# Side-chain substitutions in a minibinder against TsaE

A binding site on a β-sheet poses a particular chemical problem: its aromatic side chains must be covered without stranding the backbone groups and charges that lie among them. The target here was such a surface on TsaE, a tRNA threonylcarbamoyladenosine biosynthesis protein from a Marinimicrobia bacterium. The binder was an 89-residue minibinder.

Target sequence: MVEVVSKSAEDTKKLGKAIGEKLHGGEVVVLIGELGTGKTTMIKGICEGLGVSDPVESPTFTLINEYRGKVPVYHVDCYREERLEEWIELGIGEYLYSGSVVLIEWGERLEEILPDDKITIHLFHDFDQEGVRYIQIDGIELSKNELRFLEE

Starting binder sequence: MKETKEKAKEIVKRLAKVGEKYGLKFKAVVRSVSFDPKTQRLIIVISGKFTKPDGEEKDLLVFFEVFVNPDEEELKEVVKKILEKLKSQ

Predicted structure:
């Protein structure tokens, strides 16, 4: 369990990049947090760490975006469609077991079909400090050196 | 969400009382709270100054998870985790 403070969107994106640089393919990353906590900013960072040069945007209406990095990357947003049956009909299981990286916003809605070794990123607002986020990361190790940019 | 923030403050006050029994003292602010509908628990984020049984004081950021109305045993387990975090620092 990694627990950190992000002071800005830039910190959140840099944290995402540090995570993305450690991914090799086959990982499922679940992003949890209220609207506006920085899930998509984190995903932009993760995609940068995976070498994605495509524009990274929330797939709220498309449900799934596909990017090319060092491996294929699928960007899923479960905000609008929360029913597991619909995701199964869309073939989400094939992405989850394809050797790609799968990044899922609101992915707790798919918990029943997610692999046990998934990476979970939970983002929290601060009650009073607008740019501050509290972030828990489980399922991946990050060293102090990999996180040193948070100390500036 | 004001009710959730006030509930979290109440829980942290109870945590402080339980903590005294195990030599943990702290002065911390509730920074964030969320409700996890899957586990039916609150996730509470606090930060502030935590004092070990030996009197050494450290700044900590602590995430912990409890039921909305936690019993003393659940709070005791949170205290133990905080004390272990203090020892590893």
């Amino acid at each position: 369990m990694v627990e950190v403070v992000s002071k800005s969107a830039e910190d959140t994106k840099k944290l995402g990049k540090a995570i993305g640089e450690k991914l090799h393919g086959g990982e499922v990353v679940v992003l949890i947090g209220e609207l506006g906590t920085g899930k998509t900013t984190m995903i932009k960072g993760i995609c940068e760490g995976l070498g994605v040069s495509d524009p990274v945007e929330s797939p709220t209406f498309t449900l799934i975006n596909e990017y090319r990095g060092k491996v294929p990357v699928y960007h899923v947003d479960c905000y609008r469609e929360e029913r597991l049956e619909e995701w199964i009909e869309l073939g989400i299981g094939e992405y989850l077991y394809s050797g790609s990286v799968v990044l899922i916003e609101w992915g707790e809605r798919l918990e029943e079909i997610l692999p046990d070794d998934k990476i979970t990123i939970h983002l929290f607002h601060d009650f009073d400090q607008e740019g501050v986020r509290y972030i828990q990361i489980d399922g991946i190790e990050l060293s102090k050196n990999e996180l040193r940019f948070l100390e500036e | 969400m004001k009710e959730t923030k006030e509930k979290a403050k109440e829980i942290v006050k109870r945590l402080a009382k339980v903590g005294e029994k195990y030599g943990l003292k702290f002065k911390a602010v509730v920074r964030s709270v969320s409700f996890d509908p899957k586990t039916q628990r609150l996730i509470i984020v606090i930060s502030g100054k935590f004092t070990k049984p030996d009197g050494e004081e450290k700044d900590l950021l602590v995430f912990f998870e409890v039921f909305v109305n936690p019993d003393e045993e659940e709070l005791k387990e949170v205290v133990k985790k905080i004390l272990e975090k203090l020892k590893s620092q």

All structures and outcomes were computed, with each effect inferred by comparing predicted complexes, and none was measured. Every variant was made from, and compared with, the baseline, meaning the best design up to that point. All substitutions were in the binder.

## Valine in place of Lys5, histidine in place of Phe63

Lys5, in the binder's first helix, rested against target Phe127. Phe63, in its third strand, spanned target Glu3, Phe124, Tyr134, Ile135 and Gln136. The pair of substitutions was predicted to be severely damaging. No reliable binding arrangement emerged, so the contacts offered no explanation, although a smaller, polar ring might cover that broad patch poorly.

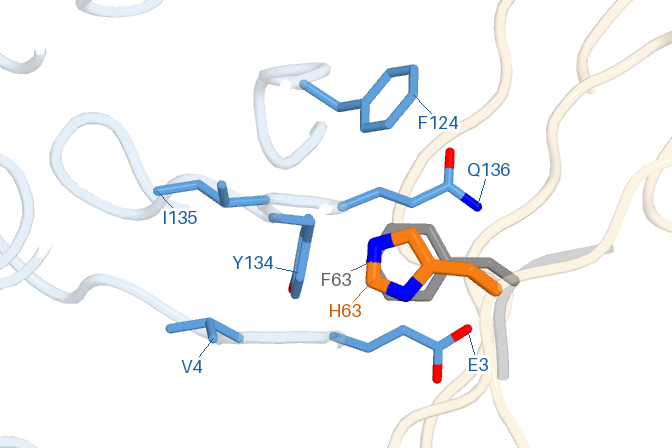
Histidine in place of Phe63 near target Glu3, Phe124 and Tyr134, with the old side chain gray, the new one orange and target residues blue. Dashes in these pictures mark polar contacts in a single prediction; some don't hold up in repeat predictions, and the text doesn't count them.

## Threonine in place of Ser47

Ser47, in the second strand, had no persistent contact with the target. This substitution was expected to enhance affinity, and it entered the baseline. Thr47 only grazed target Tyr134, while binder Leu61 gained contact with target Val4. Threonine's β-branched side chain suits strands and may have steadied the binding face.

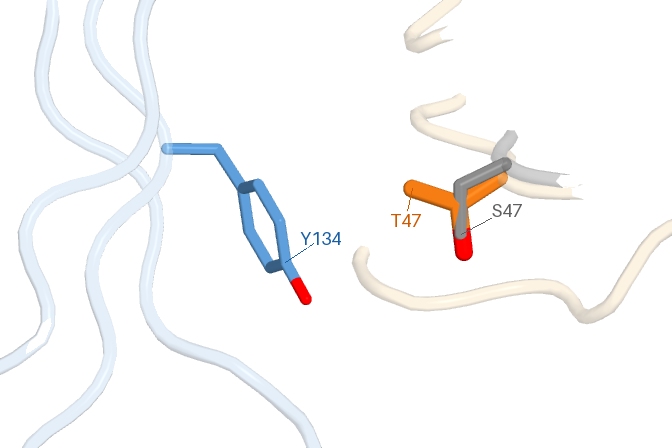
Threonine in place of Ser47, with target Tyr134.

## Histidine in place of Arg31, aspartate in place of Val33, lysine in place of Ser34

In the first strand, Arg31 formed a backbone-to-backbone hydrogen bond with target Phe127 and lay against target Tyr134. Val33 touched target Phe127, and Ser34 target Phe124. The variant was expected to reduce affinity and was discarded. These contacts survived, and His31 even added hydrogen bonds to target Asp126 and Tyr134. Placing charges against aromatic rings may have cost more than those bonds returned.

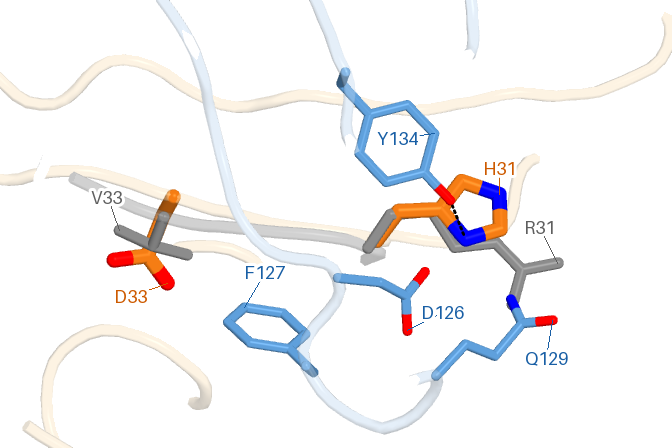
Histidine in place of Arg31 and aspartate in place of Val33, with target Asp126, Phe127 and Tyr134.

## Arginine in place of Lys5, tyrosine in place of Ser34

Lys5 touched only target Phe127, and Ser34 only target Phe124. Together the substitutions were predicted to be advantageous, and both were carried forward. Arg5 kept its contact and added a salt bridge to target Asp128, while Tyr34 spread across target Ile32, His122 and Phe124. Binder Val30 and Ser32 also gained packing on target Phe127 and Phe124, respectively. Charge pairing, wider coverage or both could explain the gain.

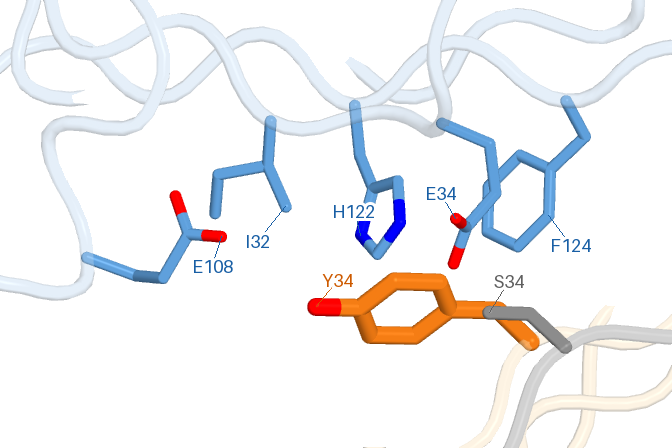
Tyrosine in place of Ser34, with target Ile32, His122 and Phe124.

## Methionine in place of Arg5, leucine in place of Ile43

Arg5 engaged target Phe127 and Asp128, while Ile43, in the second strand, lay against target Phe124. Affinity was expected to fall sharply, and the baseline stood. Both new residues still met their aromatic partners, but the salt bridge disappeared and binder Val30 and Val33 left target Phe127. That loop was probably held less firmly, although leucine's share in the loss could not be separated.

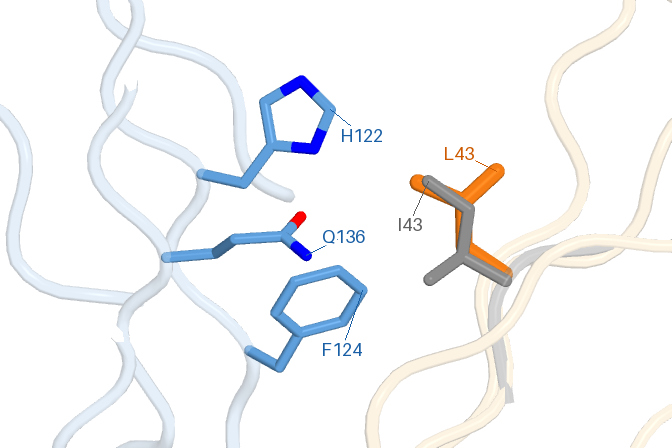
Leucine in place of Ile43, with target His122, Phe124 and Gln136.

## Alanine in place of Val33, glycine in place of Tyr34, phenylalanine in place of Val45

Val33 touched target Phe127, and Tyr34 covered target Ile32, His122 and Phe124. Val45, in the second strand, met target Phe124 and Tyr134. The combination was predicted to be highly damaging and was dropped. Ala33 kept its contact and Phe45 additionally reached target Gln136, but Gly34 scarcely touched target Phe124, and binder Ser32 and Phe63 lost that ring. Removing one large side chain and crowding in another probably disrupted the packing there.

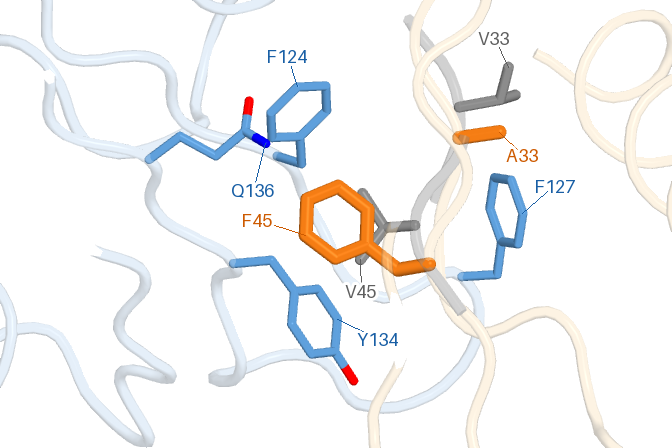
Phenylalanine in place of Val45 and alanine in place of Val33, with target Phe124, Phe127, Tyr134 and Gln136.

## Valine in place of Arg5, aspartate in place of Ser32, tyrosine in place of Phe63

Arg5 held target Phe127 and Asp128. Ser32 touched target Phe124 and hydrogen-bonded to the backbone of target His125, while Phe63 covered the patch around target Tyr134. A large reduction in affinity was expected, and the variant was rejected. The complex could not be modelled with confidence, leaving the cause open. Valine could not have formed the salt bridge, and the other substitutions brought polar groups into a packed region.

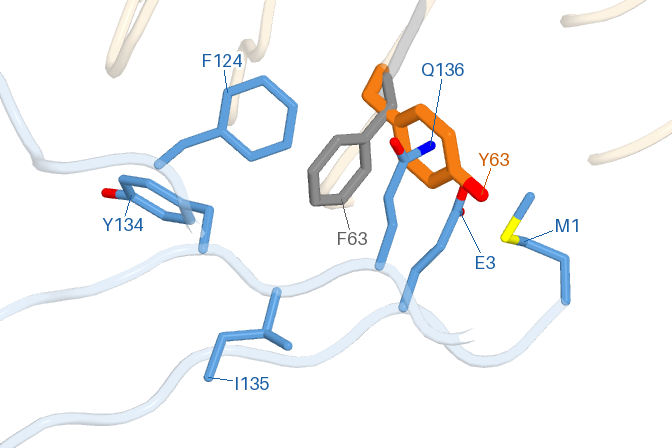
Tyrosine in place of Phe63, overlaid on the earlier design's pose, with target Glu3, Phe124, Tyr134 and Gln136.

## Alanine in place of Val33, phenylalanine in place of Lys38, tyrosine in place of Ile43

Val33 touched target Phe127 and Ile43 target Phe124, whereas Lys38, in a loop, only brushed target Glu108 and Arg109. This variant was expected to enhance affinity and became the baseline. Ala33 retained its contact, Phe38 settled against target Arg109, and Tyr43 covered target His122 as well as Phe124. Binder Tyr34 now hydrogen-bonded to target His122, and Leu61 reached target Glu3. Wider aromatic coverage plausibly outweighed a new close approach between the like charges of binder Asp36 and target Glu108.

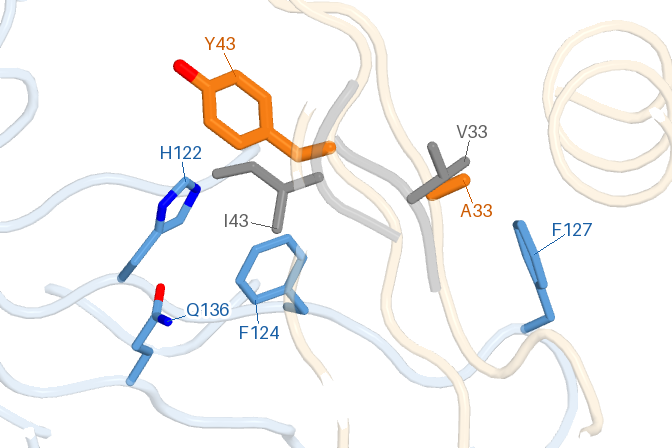
Tyrosine in place of Ile43 and alanine in place of Val33, with target His122, Phe124 and Phe127.

## Glutamate in place of Val30, proline in place of Tyr34, glutamate in place of Asp59

Val30 touched target Phe127. Tyr34 by now lay on target Glu34, His122 and Phe124, while Asp59, in the third strand, had no lasting partner. The substitutions were predicted to be damaging and were not kept. Glu30 still met target Phe127 and Glu59 remained unengaged, but Pro34 and binder Tyr43 both lost target His122. Proline lacks tyrosine's reach and a backbone NH, so it may have distorted the strand as well.

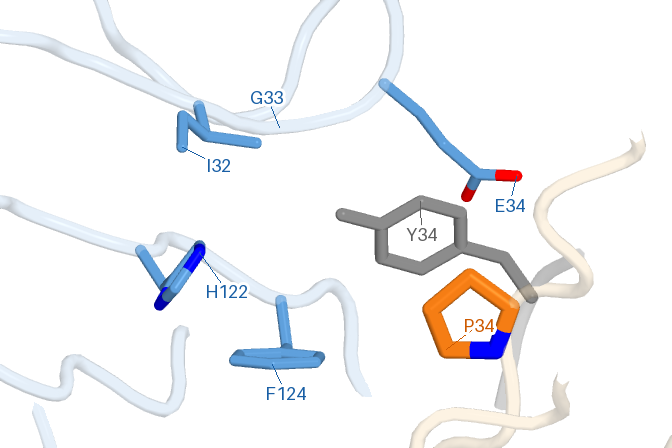
Proline in place of Tyr34, with target Glu34, His122 and Phe124.

## Glutamate in place of Phe38

Phe38 lay against target Arg109. Replacing it was expected to reduce affinity, so phenylalanine stayed. Glu38 found no stable partner, although an acid might seem a natural match for arginine. A ring apparently served better here, perhaps because it could pack along the arginine without also being repelled by target Glu108.

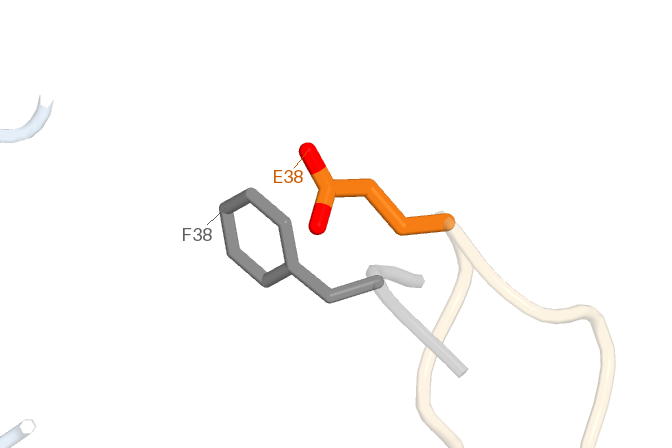
Glutamate in place of Phe38, with the old binder overlaid on the new pose and no target residue close enough to draw.

## Leucine in place of Arg31

Arg31 paired its backbone with that of target Phe127 and leaned on target Tyr134. Leucine was predicted to be tolerated, leaving expected affinity about the same, and the baseline kept arginine. Leu31 preserved both interactions, although binder Leu61 lost target Glu3. The position seemed to contribute through its backbone and nonpolar carbons more than through its charge.

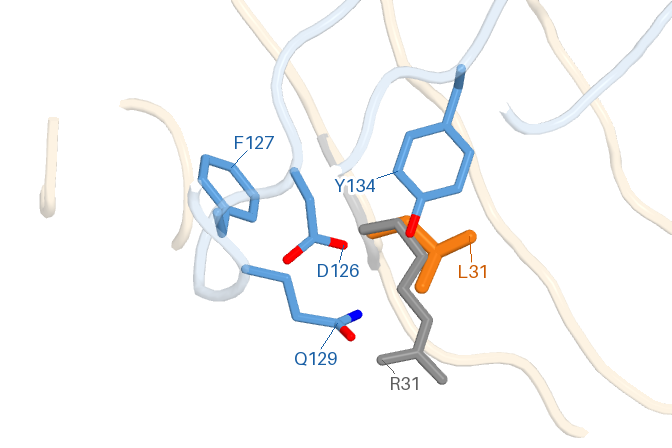
Leucine in place of Arg31, with target Phe127 and Tyr134.

## Asparagine in place of Ser32, histidine in place of Phe63, glycine in place of Lys85

Ser32 contacted target Phe124 and the His125 backbone, and Phe63 covered its broad patch. Lys85, in the second helix, formed a salt bridge with target Glu3. The prediction was for severe damage, and nothing was retained. Asn32 touched target His125 without the hydrogen bond, and Gly85 made no bridge. His63 hydrogen-bonded to target Gln136 but lost target Glu3, Tyr134 and Ile135. Any of these losses could have contributed.

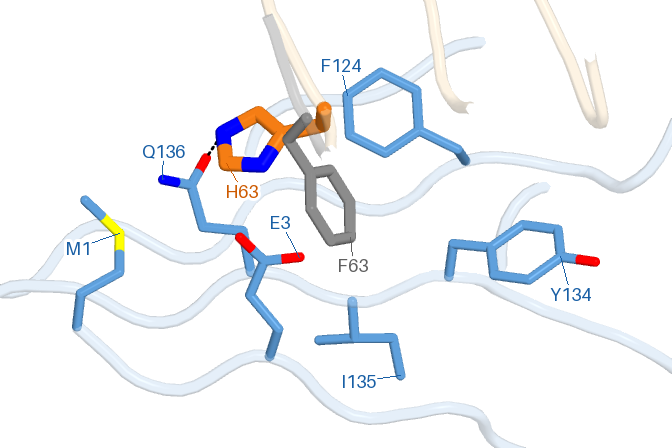
Histidine in place of Phe63, with target Glu3, Phe124, Tyr134 and Gln136.

## Alanine in place of Val45

Val45 touched both target Phe124 and Tyr134. Shortening it was expected to reduce affinity, and valine remained. Ala45 reached only target Phe124, which suggested that valine's branched side chain usefully filled the space between the rings.

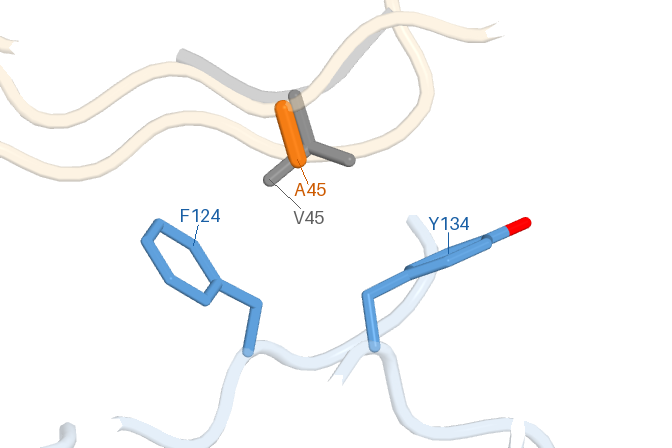
Alanine in place of Val45, with target Phe124 and Tyr134.

## Aspartate in place of Tyr34, proline in place of Leu61

Tyr34 covered target Glu34, His122 and Phe124, while Leu61, in the third strand, met target Glu3, Val4 and Tyr134. This pair was predicted to be strongly damaging and was set aside. Asp34 kept a hydrogen bond to target His122 but brought a like charge close to target Glu34. Pro61 disengaged, and binder Val62 and Phe64 took over contacts from Phe63. Both charge repulsion and a displaced third strand were plausible causes.

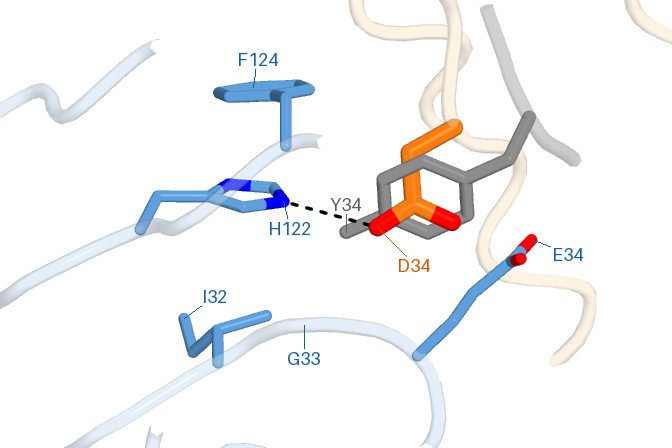
Aspartate in place of Tyr34, with target Glu34, His122 and Phe124.

## Leucine in place of Arg5, lysine in place of Phe38

Arg5 engaged target Phe127 and Asp128, and Phe38 rested on target Arg109. Lower affinity was expected of this variant, so the baseline was unchanged. Leu5 kept the packing but lost the salt bridge. Lys38 formed a bridge to target Glu82, yet sat close to the positive target Arg109. The new ion pair apparently did not offset the combined costs.

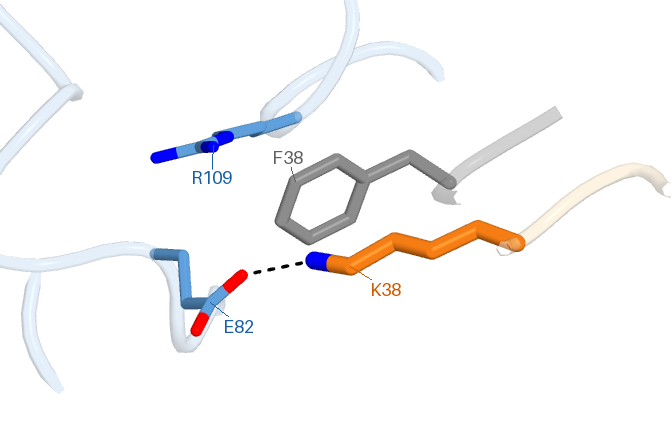
Lysine in place of Phe38, with target Glu82 and Arg109.

## Leucine in place of Val30, glutamine in place of Arg31, leucine in place of Phe63

Val30 and Arg31 both engaged target Phe127, and Arg31 and Phe63 both touched target Tyr134. The variant was expected to reduce affinity greatly and was not adopted. Leu30 and Gln31 kept their contacts, and Gln31 added a hydrogen bond to target Tyr134. However, Leu63 lost target Tyr134 and Ile135, and binder Tyr34 left target His122. Reduced coverage at position 63 was a likely contributor, though it was not tested alone.

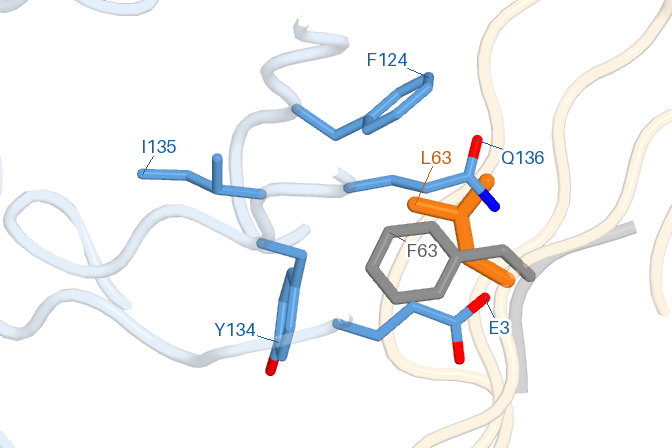
Leucine in place of Phe63, with target Glu3, Phe124, Tyr134 and Gln136.

## The final design

The best design carried Arg5, Ala33, Tyr34, Phe38, Tyr43 and Thr47. Its interface was modelled with confidence, and its affinity was expected to be greatly enhanced over that of the starting binder.

Final binder sequence: MKETREKAKEIVKRLAKVGEKYGLKFKAVVRSAYFDPFTQRLYIVITGKFTKPDGEEKDLLVFFEVFVNPDEEELKEVVKKILEKLKSQ

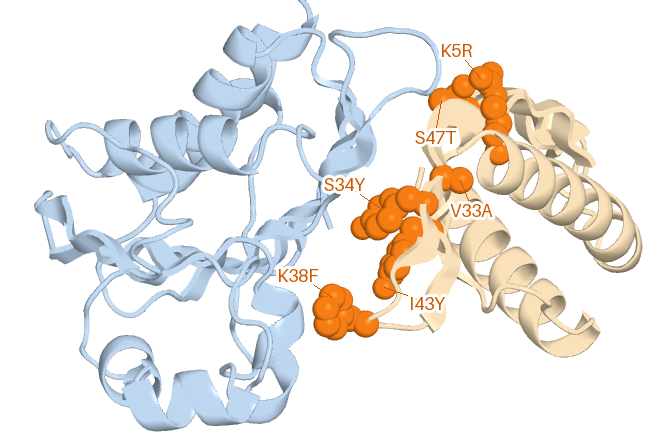
The final complex, with the target pale blue, the binder pale orange and the side chains that differ from the start as orange spheres.

## What the target asks of a binder

The predictions favored close coverage of target Phe124, Tyr134 and Phe127. On the binder, this meant phenylalanine at 63, leucine at 61 and valine at 45, with tyrosines at 34 and 43 extending to target His122. Phenylalanine at 38 suited target Arg109, and threonine was preferred to serine at 47. Position 31 accepted arginine or leucine with its backbone hydrogen bond intact, while small residues at 32 and 33 fitted the adjoining contacts. At the margins, the best design paired Arg5 with target Asp128 and Lys85 with target Glu3.

Single substitutions argued against alanine at 45 and glutamate at 38. With less certainty, because the changes came in combination, the predictions also disfavored replacing Phe63 or Tyr34, removing the charge at 5, and placing proline, glycine or acidic residues in the contacting strands. An extra hydrogen bond or salt bridge did not rescue variants that had lost packing elsewhere.